# Designing a minibinder against a Legionella Rap1a domain protein

The target is a Rap1a immunity protein domain-containing protein from Legionella.

Target sequence: MFLDKKIILMVLSIIIKPTYSAGIYTGKDFILACTDQNYTQNQDVCNTAITQAFATYLVSLELFSGEKLAKCYRNHYPFLEKKSVKDGVQFLTEQYKENPELTPHLLGFGFSVVMYSKYPTPRKCIKFKQSGVSI

Starting binder sequence: SARLRLDDGEEVELEDFAEFMALLDEAVQKKDEESKERVKAKAKSTPGLSNLAEFAETVFEKLKAQ

Predicted starting complex, target first:
Amino acid sequence: MFLDKKIILMVLSIIIKPTYSAGIYTGKDFILACTDQNYTQNQDVCNTAITQAFATYLVSLELFSGEKLAKCYRNHYPFLEKKSVKDGVQFLTEQYKENPELTPHLLGFGFSVVMYSKYPTPRKCIKFKQSGVSI
Amino acid sequence: SARLRLDDGEEVELEDFAEFMALLDEAVQKKDEESKERVKAKAKSTPGLSNLAEFAETVFEKLKAQ
Repeated sequence: MFLDKKIILMVLSIIIKPTYSAGIYTGKDFILACTDQNYTQNQDVCNTAITQAFATYLVSLELFSGEKLAKCYRNHYPFLEKKSVKDGVQFLTEQYKENPELTPHLLGFGFSVVMYSKYPTPRKCIKFKQSGVSI
Repeated sequence: SARLRLDDGEEVELEDFAEFMALLDEAVQKKDEESKERVKAKAKSTPGLSNLAEFAETVFEKLKAQ
């Protein structure tokens, strides 16, 4: 059977997007897909988008802060490692309403800006800024 | 132009920070060497972020352990 594999590959290429969030790339995409009743229909993609954005934020925190400061930071804000995905969707939706200028940008960027603004480096942790690597 | 002030006193143009975070997001998801090298290159060439290029490999190794 030599059915046309070219057609099968072309169909697979059309359906499969090489994305982390399955069609959610920007804050605008997130708002359209994940607000109100749309969340119920798109729950899996919205939860994935938040998980990916949060993973990027945590990697950036480690990169910018260095090990000592990042540990102090996480100890001060322990809920960041236990934040539920549903709460994260609601939180980010509300933040985009308050900061609409973030919506044209990639989701990981917008989420990280919000997190750095809401959860700044604690005063007690500033003493660990000896590596010269921080945000 | 909008700028972001980091905790160590360095300042970064907001558009440079956005591009860096986009590259970082790609590297976190793909975990391949090409995307990681783009993060390092952007850090090295960006005022306010150049000191991160040295530490990026260590952070990416921690990511593999997760």

All structures and binding outcomes here are computed predictions, and none has been measured.

## Variant 1

Problem: Is the variant with L6I, A18Y and F20L predicted to be a stronger binder than the start?

Solution: No, it is predicted to be weaker. The substitutions reshape a side chain in the binder's first strand, and add one aromatic ring to its first helix while removing another. Neither design is placed reliably on the target, so contacts cannot explain the result. The start remains the running best.

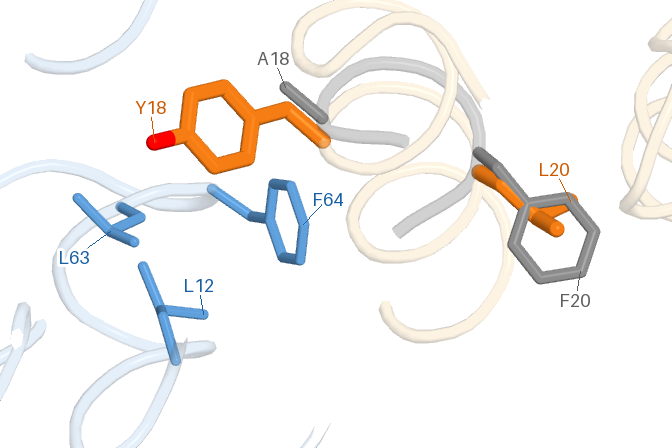
Binder substitutions A18Y and F20L are overlaid near target Leu12, Leu63 and Phe64, with old side chains gray, new ones orange and target residues blue. Here and below, any dashes link polar atoms that lie close in one sampled model; some don't hold up in repeat predictions, and the text doesn't count them.

## Variant 2

Problem: Is the D25S variant predicted to be the better binder here?

Solution: No, it is predicted to be worse. Serine shortens binder Asp25, in the first helix, and removes its charge. With both binding modes uncertain, the cause is unclear, and the start is kept.

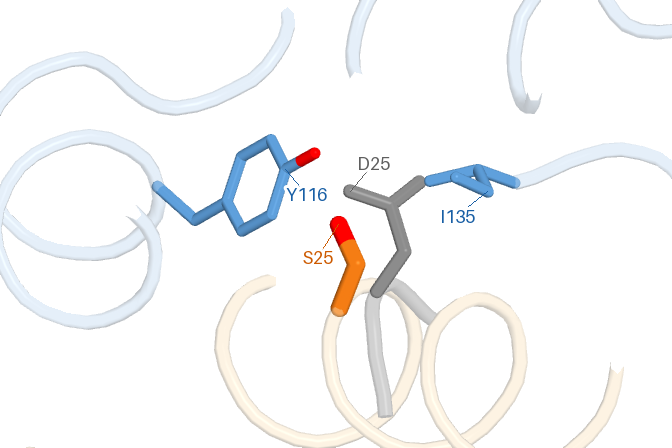
Binder substitution D25S is overlaid near target Tyr116 and Ile135.

## Variant 3

Problem: With L4V, L52M and A56L, would the binder be expected to hold the target more firmly?

Solution: No, a looser hold is predicted. The binder gets a smaller side chain in its first strand and two longer ones in its third helix. There is still no dependable interface to interpret, and none of the three is kept.

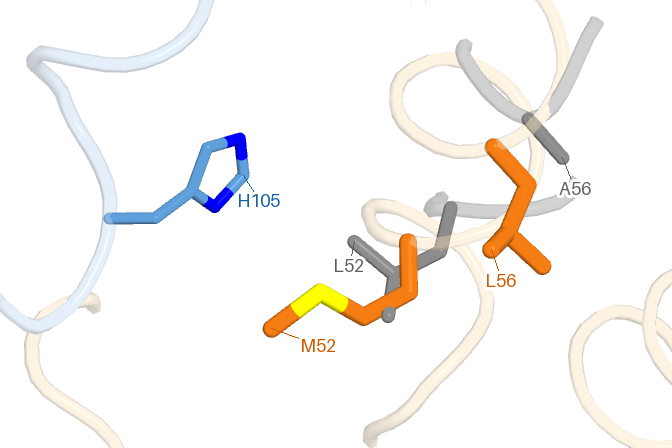
Binder substitutions L52M and A56L are overlaid near target His105.

## Variant 4

Problem: Is the L52A variant predicted to be a stronger binder?

Solution: Yes, it is predicted to be far stronger. The binder now takes a well-defined position, with its Ala52, in the third helix, resting against target Leu63 and their backbones sharing a hydrogen bond. A methyl group probably allows a close approach that leucine obstructs, which would also fit the earlier result with methionine. L52A becomes the running best.

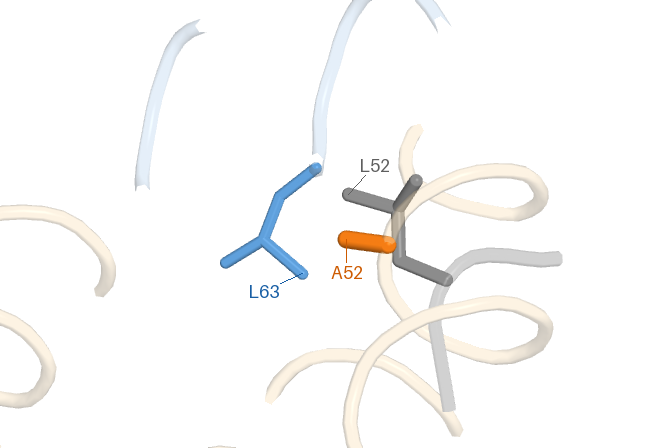
Binder substitution L52A is overlaid beside target Leu63.

## Variant 5

Problem: Is the V28G variant predicted to bind better than the running best?

Solution: No, it is predicted to be far worse. Binder Val28, in the first helix, lies against target Ala55 and Thr56, and with glycine the binder's placement becomes uncertain. Glycine offers no side chain for packing and tends to destabilize helices, and either effect could contribute. Val28 stays.

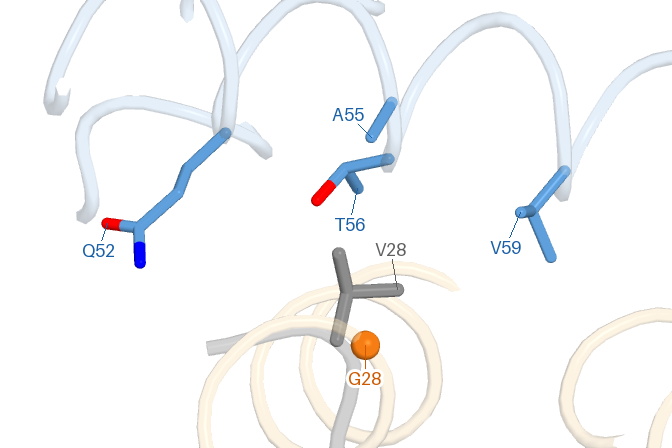
Binder substitution V28G is overlaid near target Gln52, Ala55, Thr56 and Val59.

## Variant 6

Problem: With F55R, would the modelled binder hold the target more firmly?

Solution: Yes, a firmer hold is predicted. Binder Phe55, in the third helix, sits against target Gly66. Arginine keeps that contact, reaches target Leu63, and hydrogen bonds to the backbone of target Leu63 and Phe64. Binder Leu6 also meets target Phe64.

Arginine's donor groups suit backbone carbonyls, and the gains seem to outweigh the losses, which include hydrogen bonds from binder Asn51 and Ala52. F55R joins L52A in the running best.

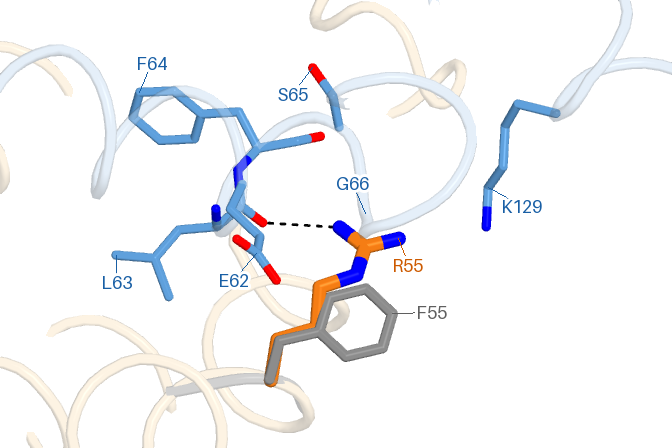
Binder substitution F55R is shown with target Leu63, Phe64, Ser65 and Gly66.

## Variant 7

Problem: Is the D25F variant computed to be a stronger binder?

Solution: No, it is predicted to bind about as well. Binder Asp25 hydrogen bonds to target Thr56 and the backbone of target Gly108. Phenylalanine gives up those bonds but lies across target Gln52, Ala53, Thr56 and Gly108, so packing may compensate for the polar contacts. The running best keeps Asp25.

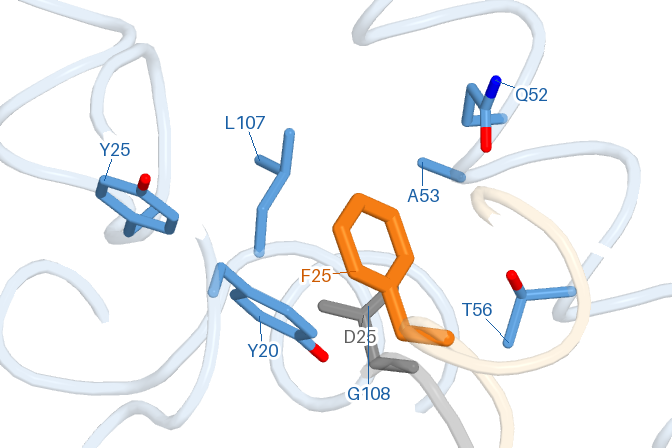
Binder substitution D25F is shown with target Gln52, Ala53, Thr56 and Gly108.

## Variant 8

Problem: Is the L63I variant predicted to be the better binder here?

Solution: No, it is predicted to be comparable. The binder's own Leu63, in its third helix, touches target Val59, and isoleucine does the same. Binder Val28 regains target Ala55 without clear benefit. Either nonpolar isomer appears to serve, and the running best is unchanged.

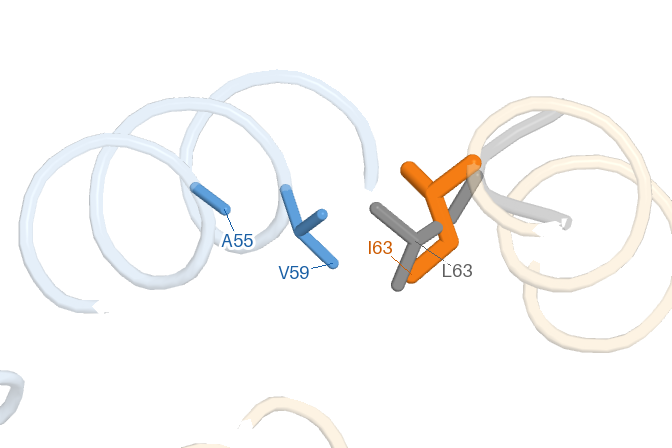
Binder substitution L63I is shown with target Ala55 and Val59.

## Variant 9

Problem: Would M21S be expected to give the binder a firmer hold?

Solution: No, the predicted hold is weaker. Binder Met21 extends from the first helix to target Ser60, Phe64 and Phe109, whereas serine reaches only Phe109. The binder also shifts, losing contacts near the target's N-terminus. A long nonpolar side chain probably fills this space better than a short polar one, and Met21 stays.

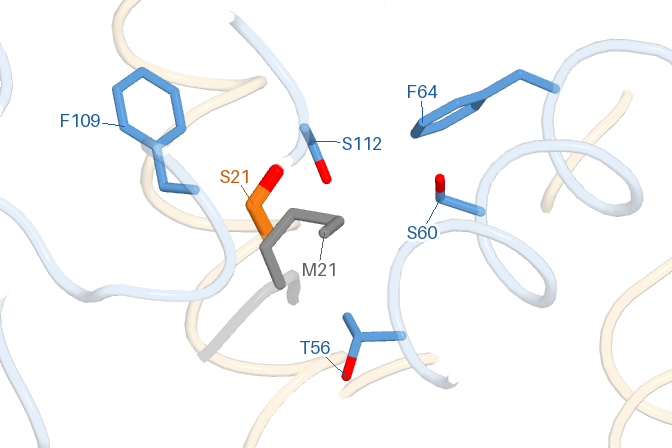
Binder substitution M21S is shown with target Ser60, Phe64 and Phe109.

## Variant 10

Problem: Is the variant with D7P, K44E and V59E predicted to be a stronger binder?

Solution: Yes, it is predicted to be stronger. Binder Asp7, in a loop, hydrogen bonds to target Met1, Ser65 and Thr121. In the variant the binder shifts, and its Pro7 nestles against target Leu61, Phe64 and Tyr116, with a backbone hydrogen bond to Thr121. Proline's nonpolar ring plausibly suits this patch.

Binder position 44, in the second helix, makes no lasting target contact before or after. Binder Glu59, in the third, touches target Glu62 and Leu63 as valine does, but loses target Val59 and brings two negative charges close. No substitution can be credited alone, and all three enter the running best.

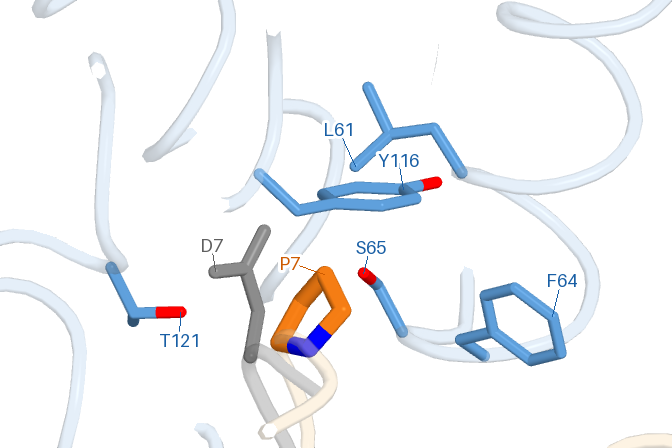
Binder substitution D7P is overlaid near target Leu61, Phe64, Tyr116 and Thr121.

## Variant 11

Problem: Is the variant with F17D, L24T and L49V predicted to be the better binder?

Solution: No, it is predicted to be far worse. In the first helix, binder Phe17 contacts target Phe64, Phe109, Ser112, Val113 and Tyr116, and binder Leu24 contacts target Thr56, Val59, Ser60 and Leu63. The binder's loop residue Leu49 meets target Phe64.

The variant has no reliable placement and is set aside. A charge among aromatic rings is a likely cost, though all three side chains also shrink.

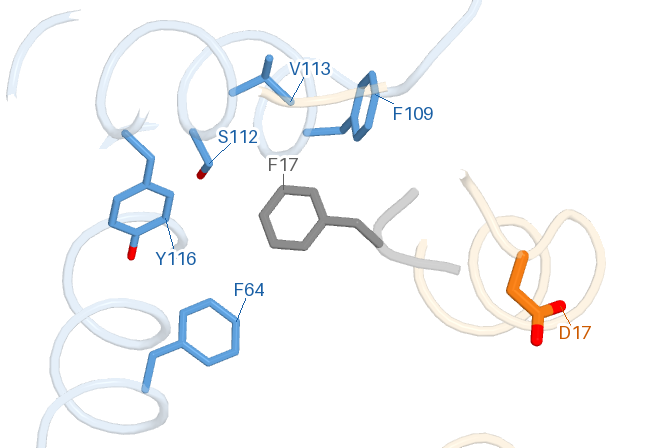
Binder substitution F17D is overlaid near target Phe64, Phe109, Val113 and Tyr116.

## Variant 12

Problem: With L4Y, D25S and E59S, would the modelled binder hold on more firmly?

Solution: No, a far looser hold is predicted. Binder Leu4 lies against target Val113 and Tyr116, whereas tyrosine only grazes Tyr116. Binder Ser25 loses the hydrogen bond to target Thr56, and binder Pro7 loses its bond to target Thr121. Any benefit from removing the like charge beside target Glu62 appears to be outweighed. The running best stands.

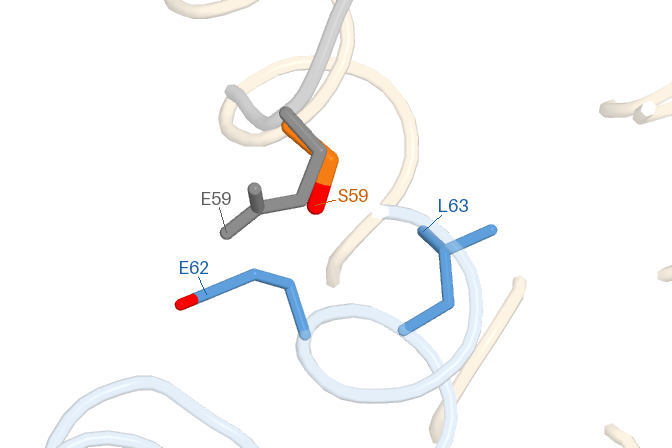
Binder substitution E59S is overlaid near target Glu62 and Leu63.

## Variant 13

Problem: Is the variant with P7D, F17L and M21A computed to be a stronger binder?

Solution: No, it is predicted to be far weaker. Binder Pro7, Phe17 and Met21 together cover target Phe64, Phe109 and Tyr116, and replacing them leaves the binding mode unresolved. Reduced nonpolar coverage is a plausible cause, though the individual effects cannot be separated. None is carried forward.

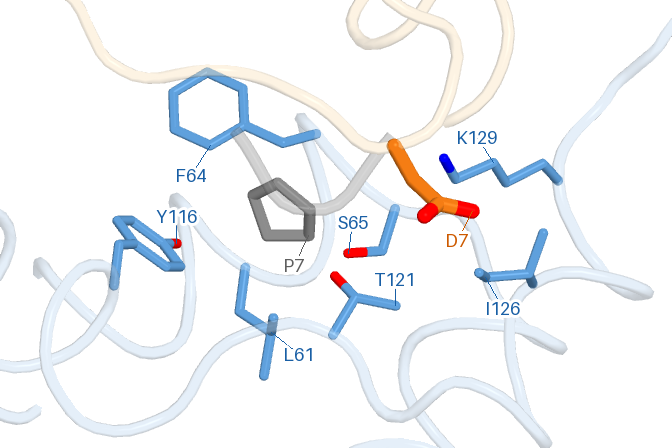
Binder substitution P7D is overlaid near target Leu61, Phe64, Tyr116 and Thr121.

## Variant 14

Problem: Is the variant with F17V, L24M and N51L predicted to bind better?

Solution: No, it is predicted to be worse. Binder Val17 retains only target Phe64 and Phe109, and binder Met24 only target Leu63. Binder position 51 stays marginal to the interface. The binder shifts and its Asp25 loses the bond to target Thr56. Thinner packing along the first helix probably contributes, and the running best is retained.

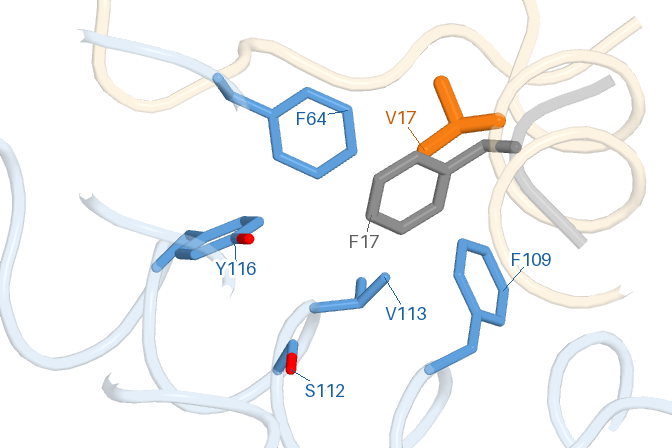
Binder substitution F17V is shown with target Phe64, Phe109, Val113 and Tyr116.

## Variant 15

Problem: Would F20M, M21V and L49Y be expected to tighten the binder's hold?

Solution: No, the predicted hold is far weaker. Binder Phe20 presses against target Phe64, which methionine hardly reaches. Binder Val21 keeps target Phe109 but trades Ser60 for Gly108, while binder Tyr49 still meets target Phe64. Losing the contact between phenylalanines may matter, though it is not tested alone here. The variant is dropped.

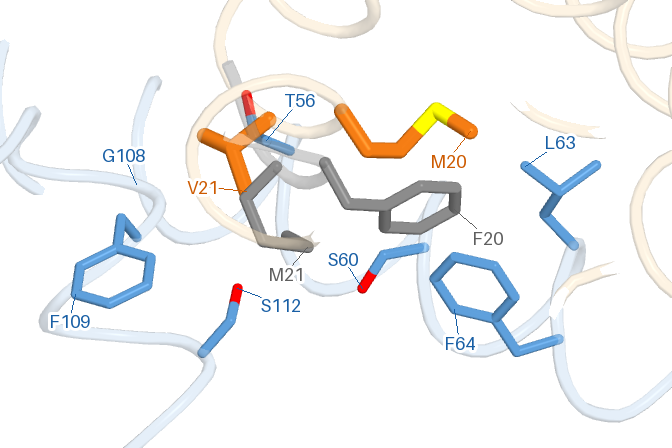
Binder substitutions M21V and F20M are shown with target Ser60, Phe64, Gly108 and Phe109.

## Variant 16

Problem: Is the K62E variant predicted to be a stronger binder?

Solution: No, it is predicted to be weaker. Binder Lys62, in the third helix, only brushes target Glu62, and glutamate makes no persistent contact, so packing explains little. Reversing the charge may turn a longer-range attraction into repulsion. Lys62 stays.

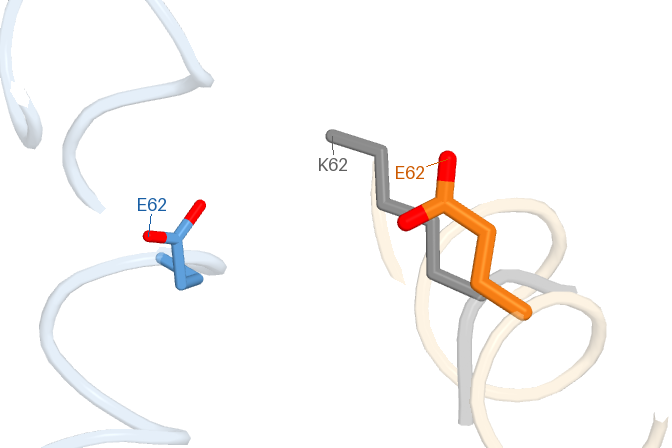
Binder substitution K62E is shown with target Glu62.

## Variant 17

Problem: Is the variant with F17L, R55F and E59I predicted to be the better binder?

Solution: No, it is predicted to be worse. Binder Leu17 loses target Ser112, Val113 and Tyr116. Binder Phe55 cannot make arginine's hydrogen bonds to target Gln130 and the target backbone. These losses apparently dominate, even though binder Ile59 removes a like charge and binder Asn51 and Ala52 regain hydrogen bonds. The running best is unchanged.

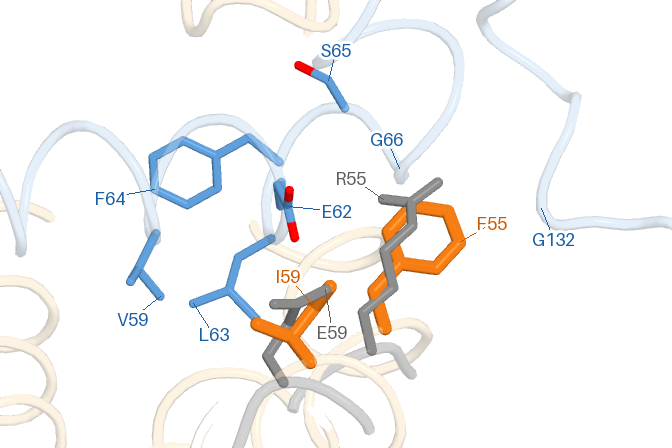
Binder substitutions R55F and E59I are shown with target Glu62, Leu63, Phe64 and Gly66.

## Variant 18

Problem: With P7T, F17V and V28W, would the modelled binder hold the target more firmly?

Solution: No, a far looser hold is predicted. The binder loses the Pro7 and Phe17 rings that meet target Phe64 and Tyr116, and bulky tryptophan replaces its Val28 beside target Val59. Lost packing and crowding are both possible, but the placement is too uncertain to tell. None is kept.

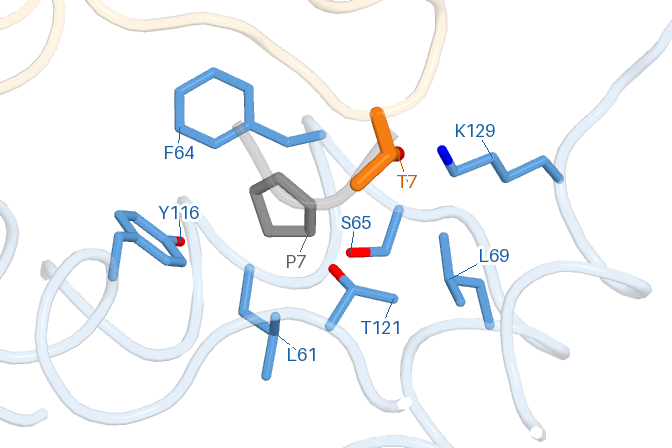
Binder substitution P7T is overlaid near target Leu61, Phe64, Tyr116 and Thr121.

## Variant 19

Problem: Is the F20H variant predicted to be a stronger binder?

Solution: No, it is predicted to be far weaker. Binder Phe20 rests on target Phe64, and this substitution alone leaves the binder without a well-defined position. Histidine is aromatic but smaller and more polar, which suggests that the interface, or the binder's own fold, needs a large nonpolar ring here. Phe20 stays.

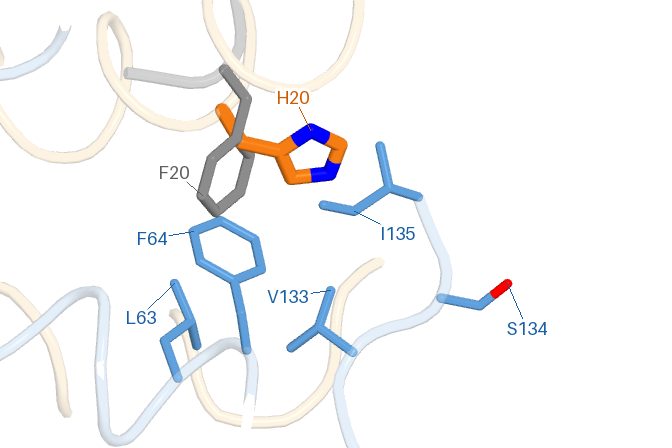
Binder substitution F20H is shown with target Leu63, Phe64, Val133 and Ile135.

## The overall best design

The best design in the series is variant 10, which carries D7P, K44E, L52A, F55R and V59E. It is predicted to bind far better than the start, with a confidently modelled interface.

Final binder sequence: SARLRLPDGEEVELEDFAEFMALLDEAVQKKDEESKERVKAKAESTPGLSNAAERAETEFEKLKAQ

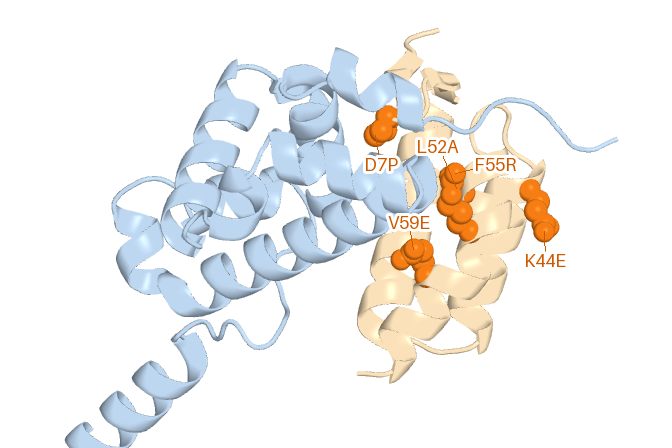
The whole complex is shown with the target pale blue, the binder pale orange and the side chains that differ from the start as orange spheres.

## What this target wants from a binder

The predictions favor nonpolar coverage of target Leu63, Phe64, Phe109 and Tyr116. The binder's first helix supplies much of it through large rings at Phe17 and Phe20, a long side chain at Met21 and a branched one at Leu24, while its Val28 meets target Val59. Binder Leu4, Pro7 and Leu49 extend the surface. Single substitutions support the choices at binder positions 20, 21 and 28, while the others rest on contacts and combined changes.

In the binder's third helix, the predictions favor a small residue at 52 and an arginine at 55 that can bond to the target backbone. There is some freedom at binder position 25, where aspartate and phenylalanine fare alike, and at 63, which takes leucine or isoleucine.

The predictions disfavor serine at binder position 21, histidine at 20, glycine at 28, bulk at 52 and a negative charge at 62. Binder Glu44 and Glu59 arrive together with Pro7, so their presence does not show that the target prefers acidic residues there.